Target, an ArsR family transcriptional regulator from Methanosalsum: MNDEENKSLKHEWIQKMKSEGKIDKNPTKDHESGLKTLQNPTRRKILQVLTKTPRTLDEIKKELVIDKMQAKFHLEMLEASLFIEQTTKDNNHYYILSPRGKGYIDNAKMGK

Starting nanobody binder, numbered sequentially along its chain: EVQLVESGGGLVQAGGSLRLSCVASGITRSTDLMAWYRQPPGNERDWVATIIGGTTTYADSVKGRFTVSRDNAKNTLYLQMNSLEPEDTATYYCWDFFLMIWGQGTLVTVSS

All structures and outcomes below were predicted by a model, and none was measured in an experiment.

## Variant 1: Leu33Glu, Phe97Tyr

The Leu33Glu and Phe97Tyr variant was predicted to bind far worse than the starting design, which remained the incumbent. In CDR1, binder Leu33 had packed against target Ile14 and Ile23, while Phe97 in CDR3 had sat among target Trp13, Ile14, Asp30 and Arg100. The variant could not be placed reliably. Both mutations added polarity to partly greasy sites, so either might have been responsible.

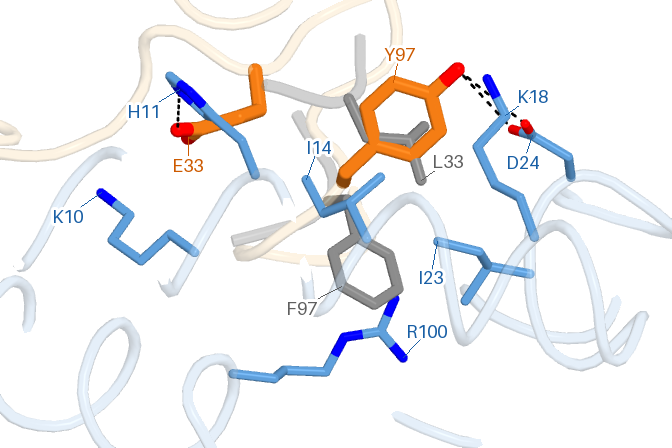
Phe97Tyr and Leu33Glu, with old side chains in gray, new ones in orange, and target residues including Ile14, Ile23 and Arg100 in blue. In every panel, a dashed line is a polar contact in that particular model; the description keeps to bonds found in a majority of the models.

## Variant 2: Thr57Glu, Phe97Val

Following Thr57Glu and Phe97Val, predicted binding was sharply reduced, and no convincing complex emerged. Binder Thr57 in CDR2 had rested on target Lys25, a seemingly reasonable neighbour for an acid. Losing the ring at binder position 97 looked the likelier cause, although the mutations were not separated.

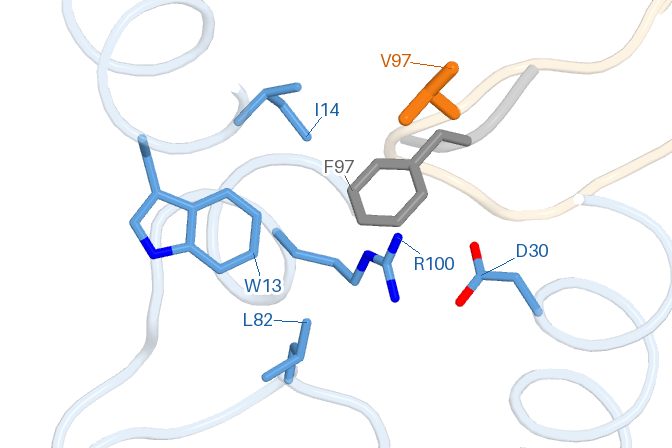
Phe97Val with target Trp13, Ile14, Asp30 and Arg100.

## Variant 3: Arg29Ser

Arg29Ser on the target: a large predicted improvement, and a new incumbent. The CDR1 arginine had made no stable contact, and serine only grazed target Lys7 and Lys10. The gains appeared in CDR2, where binder Ile52 reached target Ile23, and the binder's Gly53 backbone and Thr55 hydrogen-bonded to target Gln15 and Lys18, respectively. Removing a bulky positive residue near the lysines may have let the binder settle closer.

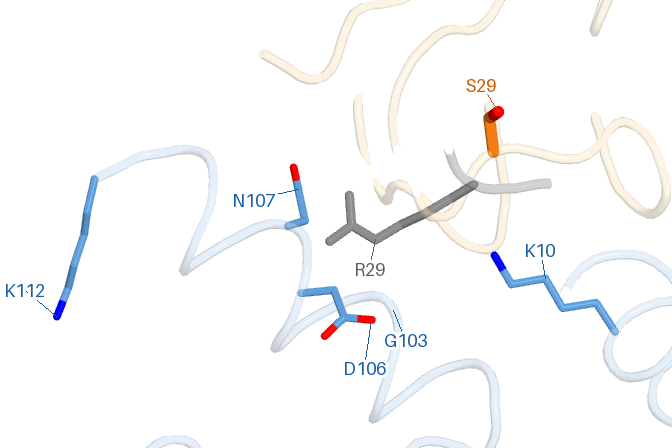
Arg29Ser with target Lys10, Asp106, Asn107 and Lys112.

## Variant 4: Ile52Gln, Thr57Asn

Ile52Gln with Thr57Asn was flagged as looser than the incumbent in the prediction. Binder Ile52 had lain against target Lys18 and Ile23, whereas glutamine met Ile14 and Lys18. Binder Asn57 stayed on target Lys25 without threonine's hydrogen bond to its backbone. Binder Leu33 also came away from target Ile14 and Ile23, suggesting a disturbed hydrophobic cluster.

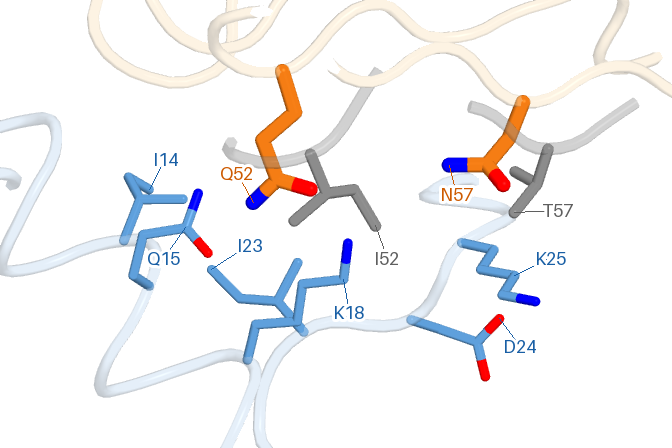
Ile52Gln and Thr57Asn with target Ile14, Lys18, Ile23 and Lys25.

## Variant 5: Asp32Thr, Ala35Phe

In brief, the prediction for Asp32Thr with Ala35Phe was much worse. Binder Thr32 still touched target His11 and Ile14 but lacked aspartate's hydrogen bond to His11. Binder Phe35 kept alanine's contact with target Pro27 and added His31. Binder Tyr37 and Thr50, however, lost hydrogen bonds to target Thr28 and Lys25, perhaps because the new ring crowded its neighbours.

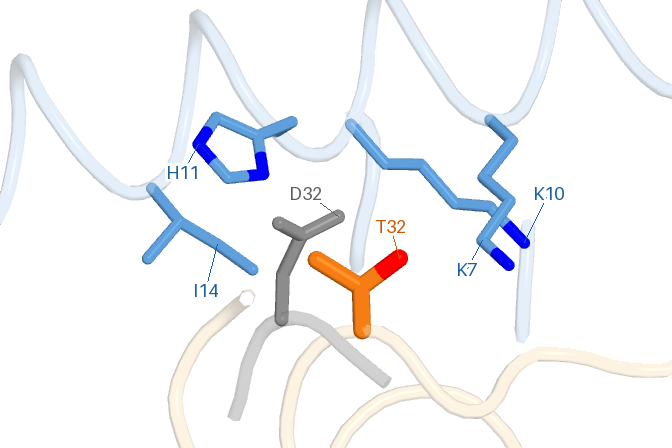
Asp32Thr with target Lys10, His11 and Ile14.

## Variant 6: Asp32Glu, Thr57Asp

With Asp32Glu and Thr57Asp present, the binder's modelled hold tightened, and both were carried forward. Binder Glu32 kept the hydrogen bond to target His11 and exchanged contact with Ile14 for Lys10, plausibly bringing its acid nearer a positive charge. Binder Asp57 remained against target Lys25 but no longer bonded to its backbone. This pair alone could not show which mutation helped.

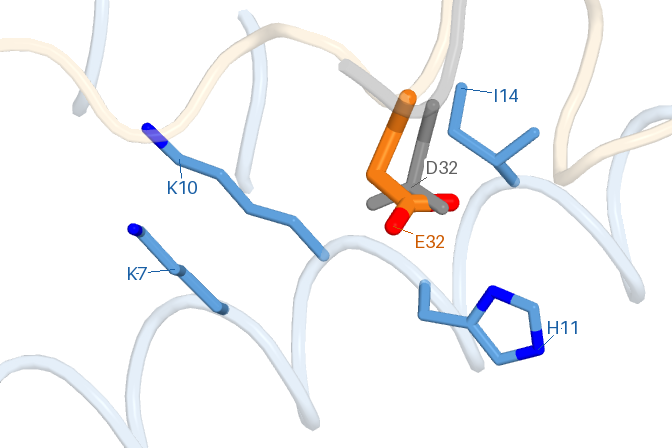
Asp32Glu with target Lys10, His11 and Ile14.

## Variant 7: Asp57Asn, Met100Phe

The Asp57Asn and Met100Phe variant was predicted to bind better and became the incumbent. In CDR3, binder Met100 had touched target Gly34, Leu35, Phe83 and Arg100. Phenylalanine kept these and added His31 and Leu38, apparently filling a mostly hydrophobic pocket more fully. Binder Asn57 stayed on target Lys25. Elsewhere, binder Ser30 and Asn72 settled against target Lys7, and the backbones of binder Phe98 and target Tyr104 formed a hydrogen bond. Neither mutation could be credited alone.

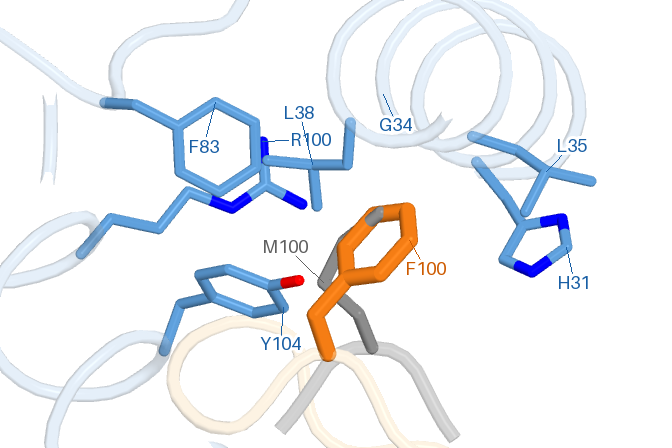
Met100Phe with target His31, Leu35, Leu38 and Phe83.

## Variant 8: Phe98Gln

Following Phe98Gln, predicted binding fell steeply. This CDR3 ring had nestled among target Lys10, Trp13, Ile14, Pro99 and Arg100, and without it the binder found no dependable position. A flexible, polar amide was probably a poor substitute against the nonpolar surfaces of those residues.

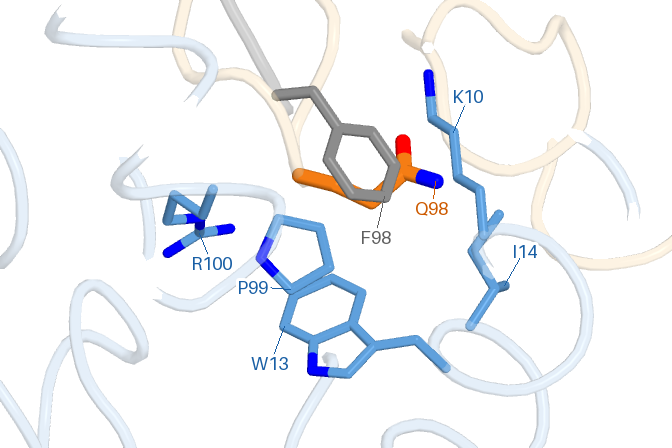
Phe98Gln with target Lys10, Trp13, Ile14 and Pro99.

## Variant 9: Thr50Ser

Thr50Ser on the target: a predicted impairment. Serine preserved this CDR2 position's hydrogen bond to the backbone of target Lys25, so the local contact did not explain the result. Farther away, binder Ser30 and Asn72 lost packing against target Lys7, and binder Phe97 left target Ile14. Threonine's methyl group may have helped set the binder's angle.

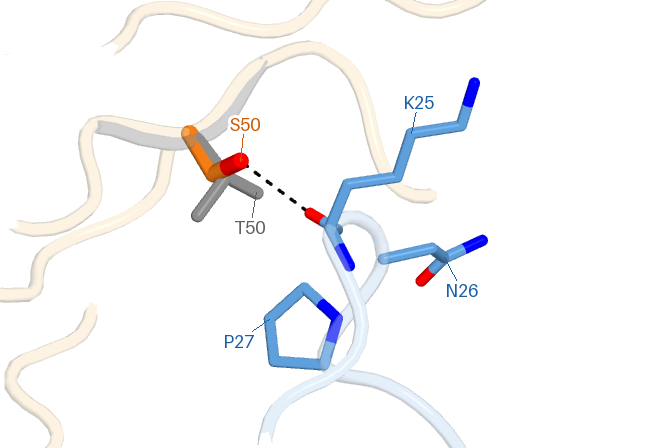
Thr50Ser with target Lys25, Asn26 and Pro27.

## Variant 10: Phe97His, Phe100Gln

Phe97His with Phe100Gln was flagged for far weaker predicted binding than the incumbent, and yielded no trustworthy complex. Binder Phe97 had covered a patch including target Trp13, Ile14 and Ile23, and binder Phe100 the pocket around target Leu35, Leu38 and Phe83. More polar replacements presumably suited these surfaces poorly, though each one's share was unknown.

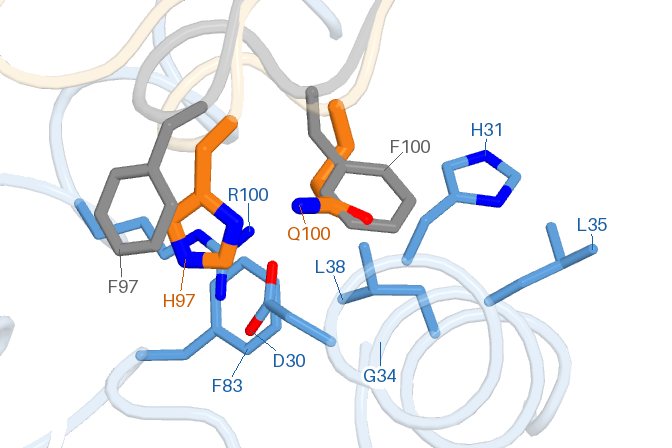
Phe97His and Phe100Gln laid onto the earlier design's pose, with target Asp30, Leu35, Phe83 and Arg100.

## Variant 11: Glu32Asp

Summed up, the computed outcome of Glu32Asp was far worse. Shorter by one methylene, aspartate still touched target His11 but lost the hydrogen bond to it and the contact with target Lys10. Binder Phe98 also lost its backbone bond to target Tyr104. With charge unchanged, reach seemed to matter. Aspartate had bonded to His11 in earlier designs, so its shortfall probably depended on how this incumbent sat.

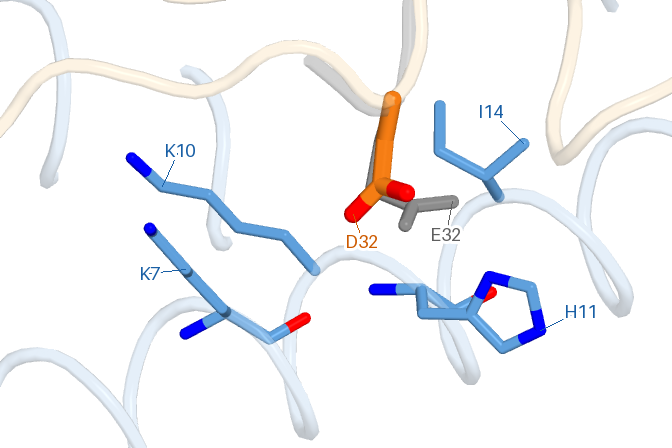
Glu32Asp with target Lys7, Lys10 and His11.

## Variant 12: Gly26Pro, Thr50Pro

With Gly26Pro and Thr50Pro in place, the predicted hold loosened greatly. Binder Pro26 met target Met110, where glycine had had no lasting partner. Binder Pro50 touched target Pro27 but had no hydroxyl to bond with the backbone of target Lys25. That loss, or the constraint either proline placed on its loop, may have outweighed the new packing.

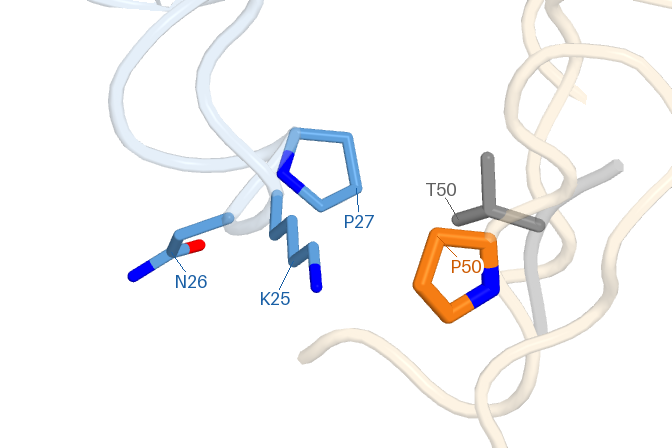
Thr50Pro with target Lys25, Asn26 and Pro27.

## Variant 13: Glu32Phe, Phe98Val

The Glu32Phe and Phe98Val variant was predicted to bind much worse, and its placement was uncertain. It lacked both the acid that had engaged target Lys10 and His11 and the ring that had rested against target Trp13, Ile14 and Pro99. Either loss could have been enough.

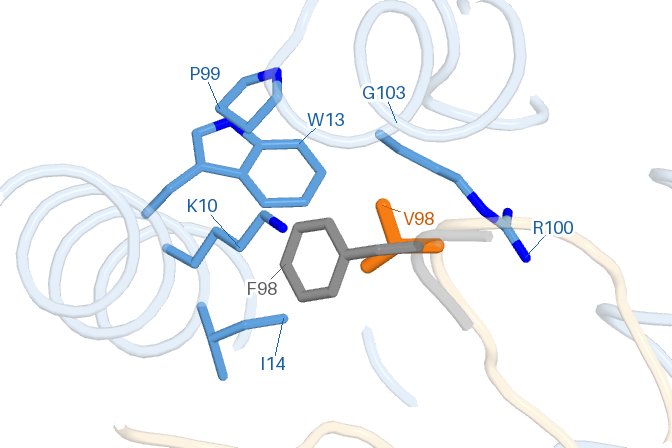
Phe98Val laid onto the earlier design's pose, with target Trp13, Ile14 and Pro99.

## Variant 14: Ser30Arg

Following Ser30Arg, modelled binding was reduced. Arginine touched target Lys7, as the CDR1 serine had, but the binder's framework residues Asn72 and Asn75 lost their hydrogen bonds to that lysine. A long, positive neighbour may have pushed it away from them.

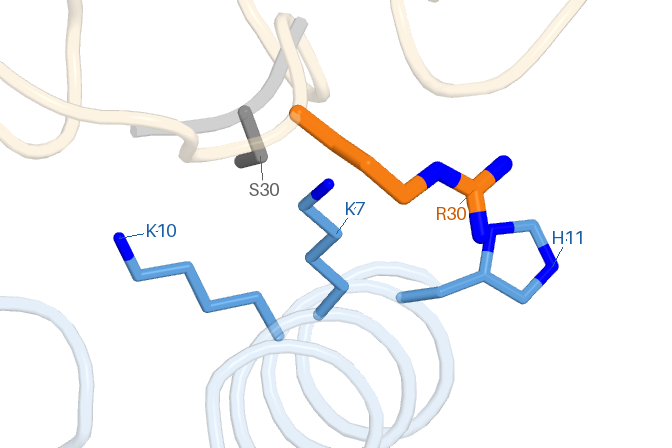
Ser30Arg with target Lys7, Lys10 and His11.

## Variant 15: Ser30Lys, Phe98Pro

Ser30Lys with Phe98Pro on the target: a severe predicted impairment. The binder adopted a different pose, in which its Lys30 had no consistent partner. Binder Pro98 lay against target Ile14 and Ile23, away from the ring's former site by target Trp13 and Pro99. Proline may have reshaped CDR3, although the added positive charge could also have contributed.

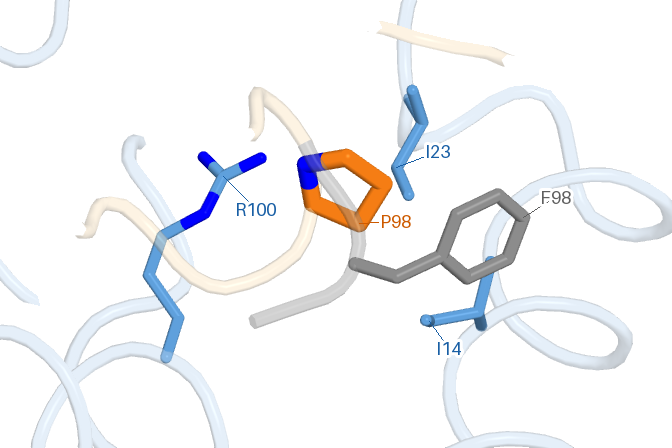
Phe98Pro with target Ile14, Ile23 and Arg100, the old binder laid onto the new pose.

## Variant 16: Phe100Val

Phe100Val was flagged as far looser than the incumbent in the model. Valine retained target Leu38 and Phe83 but gave up His31, Gly34, Leu35 and Arg100. Hydrophobic character alone appeared insufficient, since a short, branched side chain could not span the pocket.

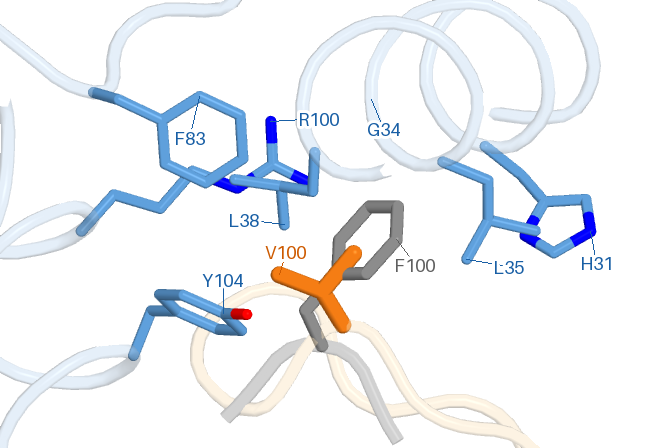
Phe100Val with target His31, Leu35, Leu38 and Phe83.

## Variant 17: Ser29Ala, Phe98Val

In short, Ser29Ala with Phe98Val was predicted to be much worse. Binder Ala29, like serine, only brushed the target. Binder Val98 kept most of the ring's partners but lost target Arg100 and the backbone bond to target Tyr104, and the binder's contacts with target Lys7 thinned. The missing ring was the likelier cause, though it was not isolated.

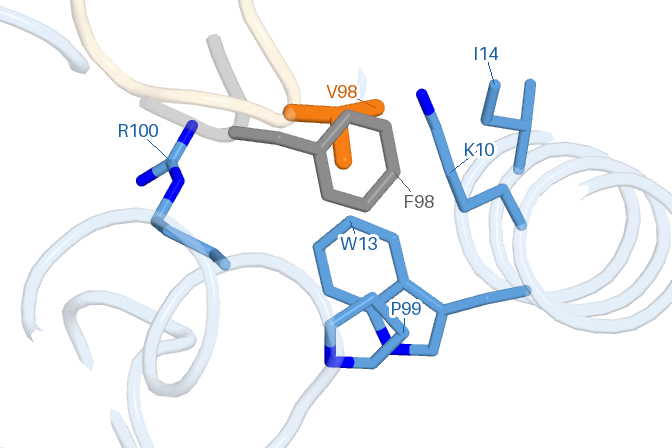
Phe98Val with target Trp13, Ile14, Pro99 and Arg100.

## Variant 18: Ser30Asp, Phe100Leu

With Ser30Asp and Phe100Leu present, the expected hold loosened. Binder Asp30 exchanged serine's contact with target Lys7 for a salt bridge to target Lys10, while binder Glu32 and Asn72 lost contacts with those lysines. Binder Leu100 reached only target Phe83 and Arg100. The new charge pair apparently did not make up for these losses.

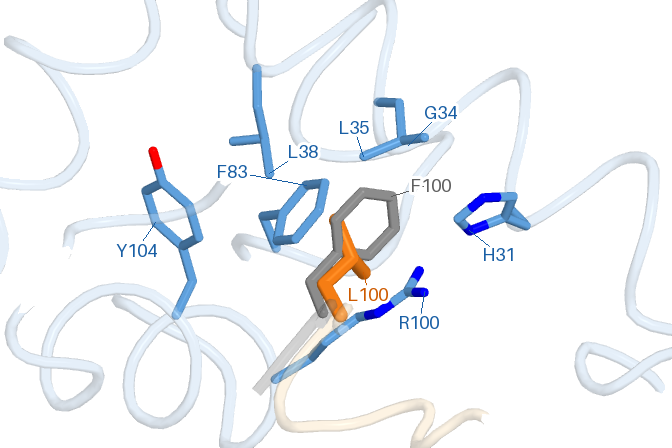
Phe100Leu with target Leu35, Leu38, Phe83 and Arg100.

## Variant 19: Ser30Gln, Phe98Ile

The Ser30Gln and Phe98Ile variant was predicted to bind far worse. Binder position 30 shifted from target Lys7 to Lys10, and binder Glu32 and Asn72 again lost their lysine contacts. Binder Ile98 kept target Lys10, Ile14 and Pro99 but lost Trp13, Arg100 and the backbone bond to Tyr104. An aliphatic side chain seemed unable to replace the ring, though either mutation could have hurt.

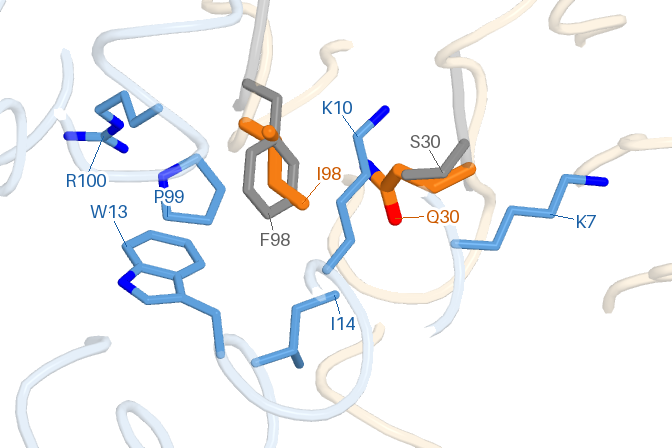
Phe98Ile and Ser30Gln with target Lys7, Lys10, Trp13 and Arg100.

## Final design

The best design overall was variant 7, predicted to bind far better than the start, with a confidently modelled interface. It carried Arg29Ser, Asp32Glu, Thr57Asn (by way of aspartate) and Met100Phe.

Final sequence: EVQLVESGGGLVQAGGSLRLSCVASGITSSTELMAWYRQPPGNERDWVATIIGGTTNYADSVKGRFTVSRDNAKNTLYLQMNSLEPEDTATYYCWDFFLFIWGQGTLVTVSS

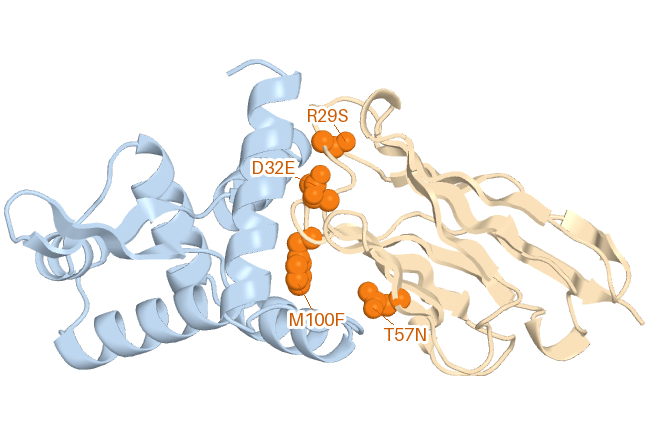
The whole final complex, with the target in pale blue, the binder in pale orange and side chains that differ from the start as orange spheres.

## What the predictions favored

The predictions favored an aromatic CDR3. Binder Phe97 and Phe98 shared the surface around target Trp13, Ile14 and Arg100, and binder Phe100 filled the pocket by target Leu35, Leu38 and Phe83. Every variant that replaced one of these phenylalanines fared worse, although position 97 was never changed alone.

Around that core, the preferred binder had a long acid at 32 for target Lys10 and His11, and threonine at 50 for the backbone of target Lys25. Small, neutral serines at 29 and 30 suited the area by target Lys7, which binder Asn72 and Asn75 held with hydrogen bonds. Paired mutations gave weaker support for keeping binder Leu33 and Ile52 hydrophobic beside target Ile23, and established no clear preference at 57. Binder Tyr37, Trp47, Trp95 and Trp102 covered the target stretch from Asn26 to His31 but were never varied.

The predictions argued against smaller or polar replacements for the CDR3 phenylalanines, arginine at 29 or 30 near the target's lysines, and even one-carbon trims of binder Glu32 or Thr50. Loop prolines and a bulky residue at 35 also looked risky, though they appeared only alongside other mutations.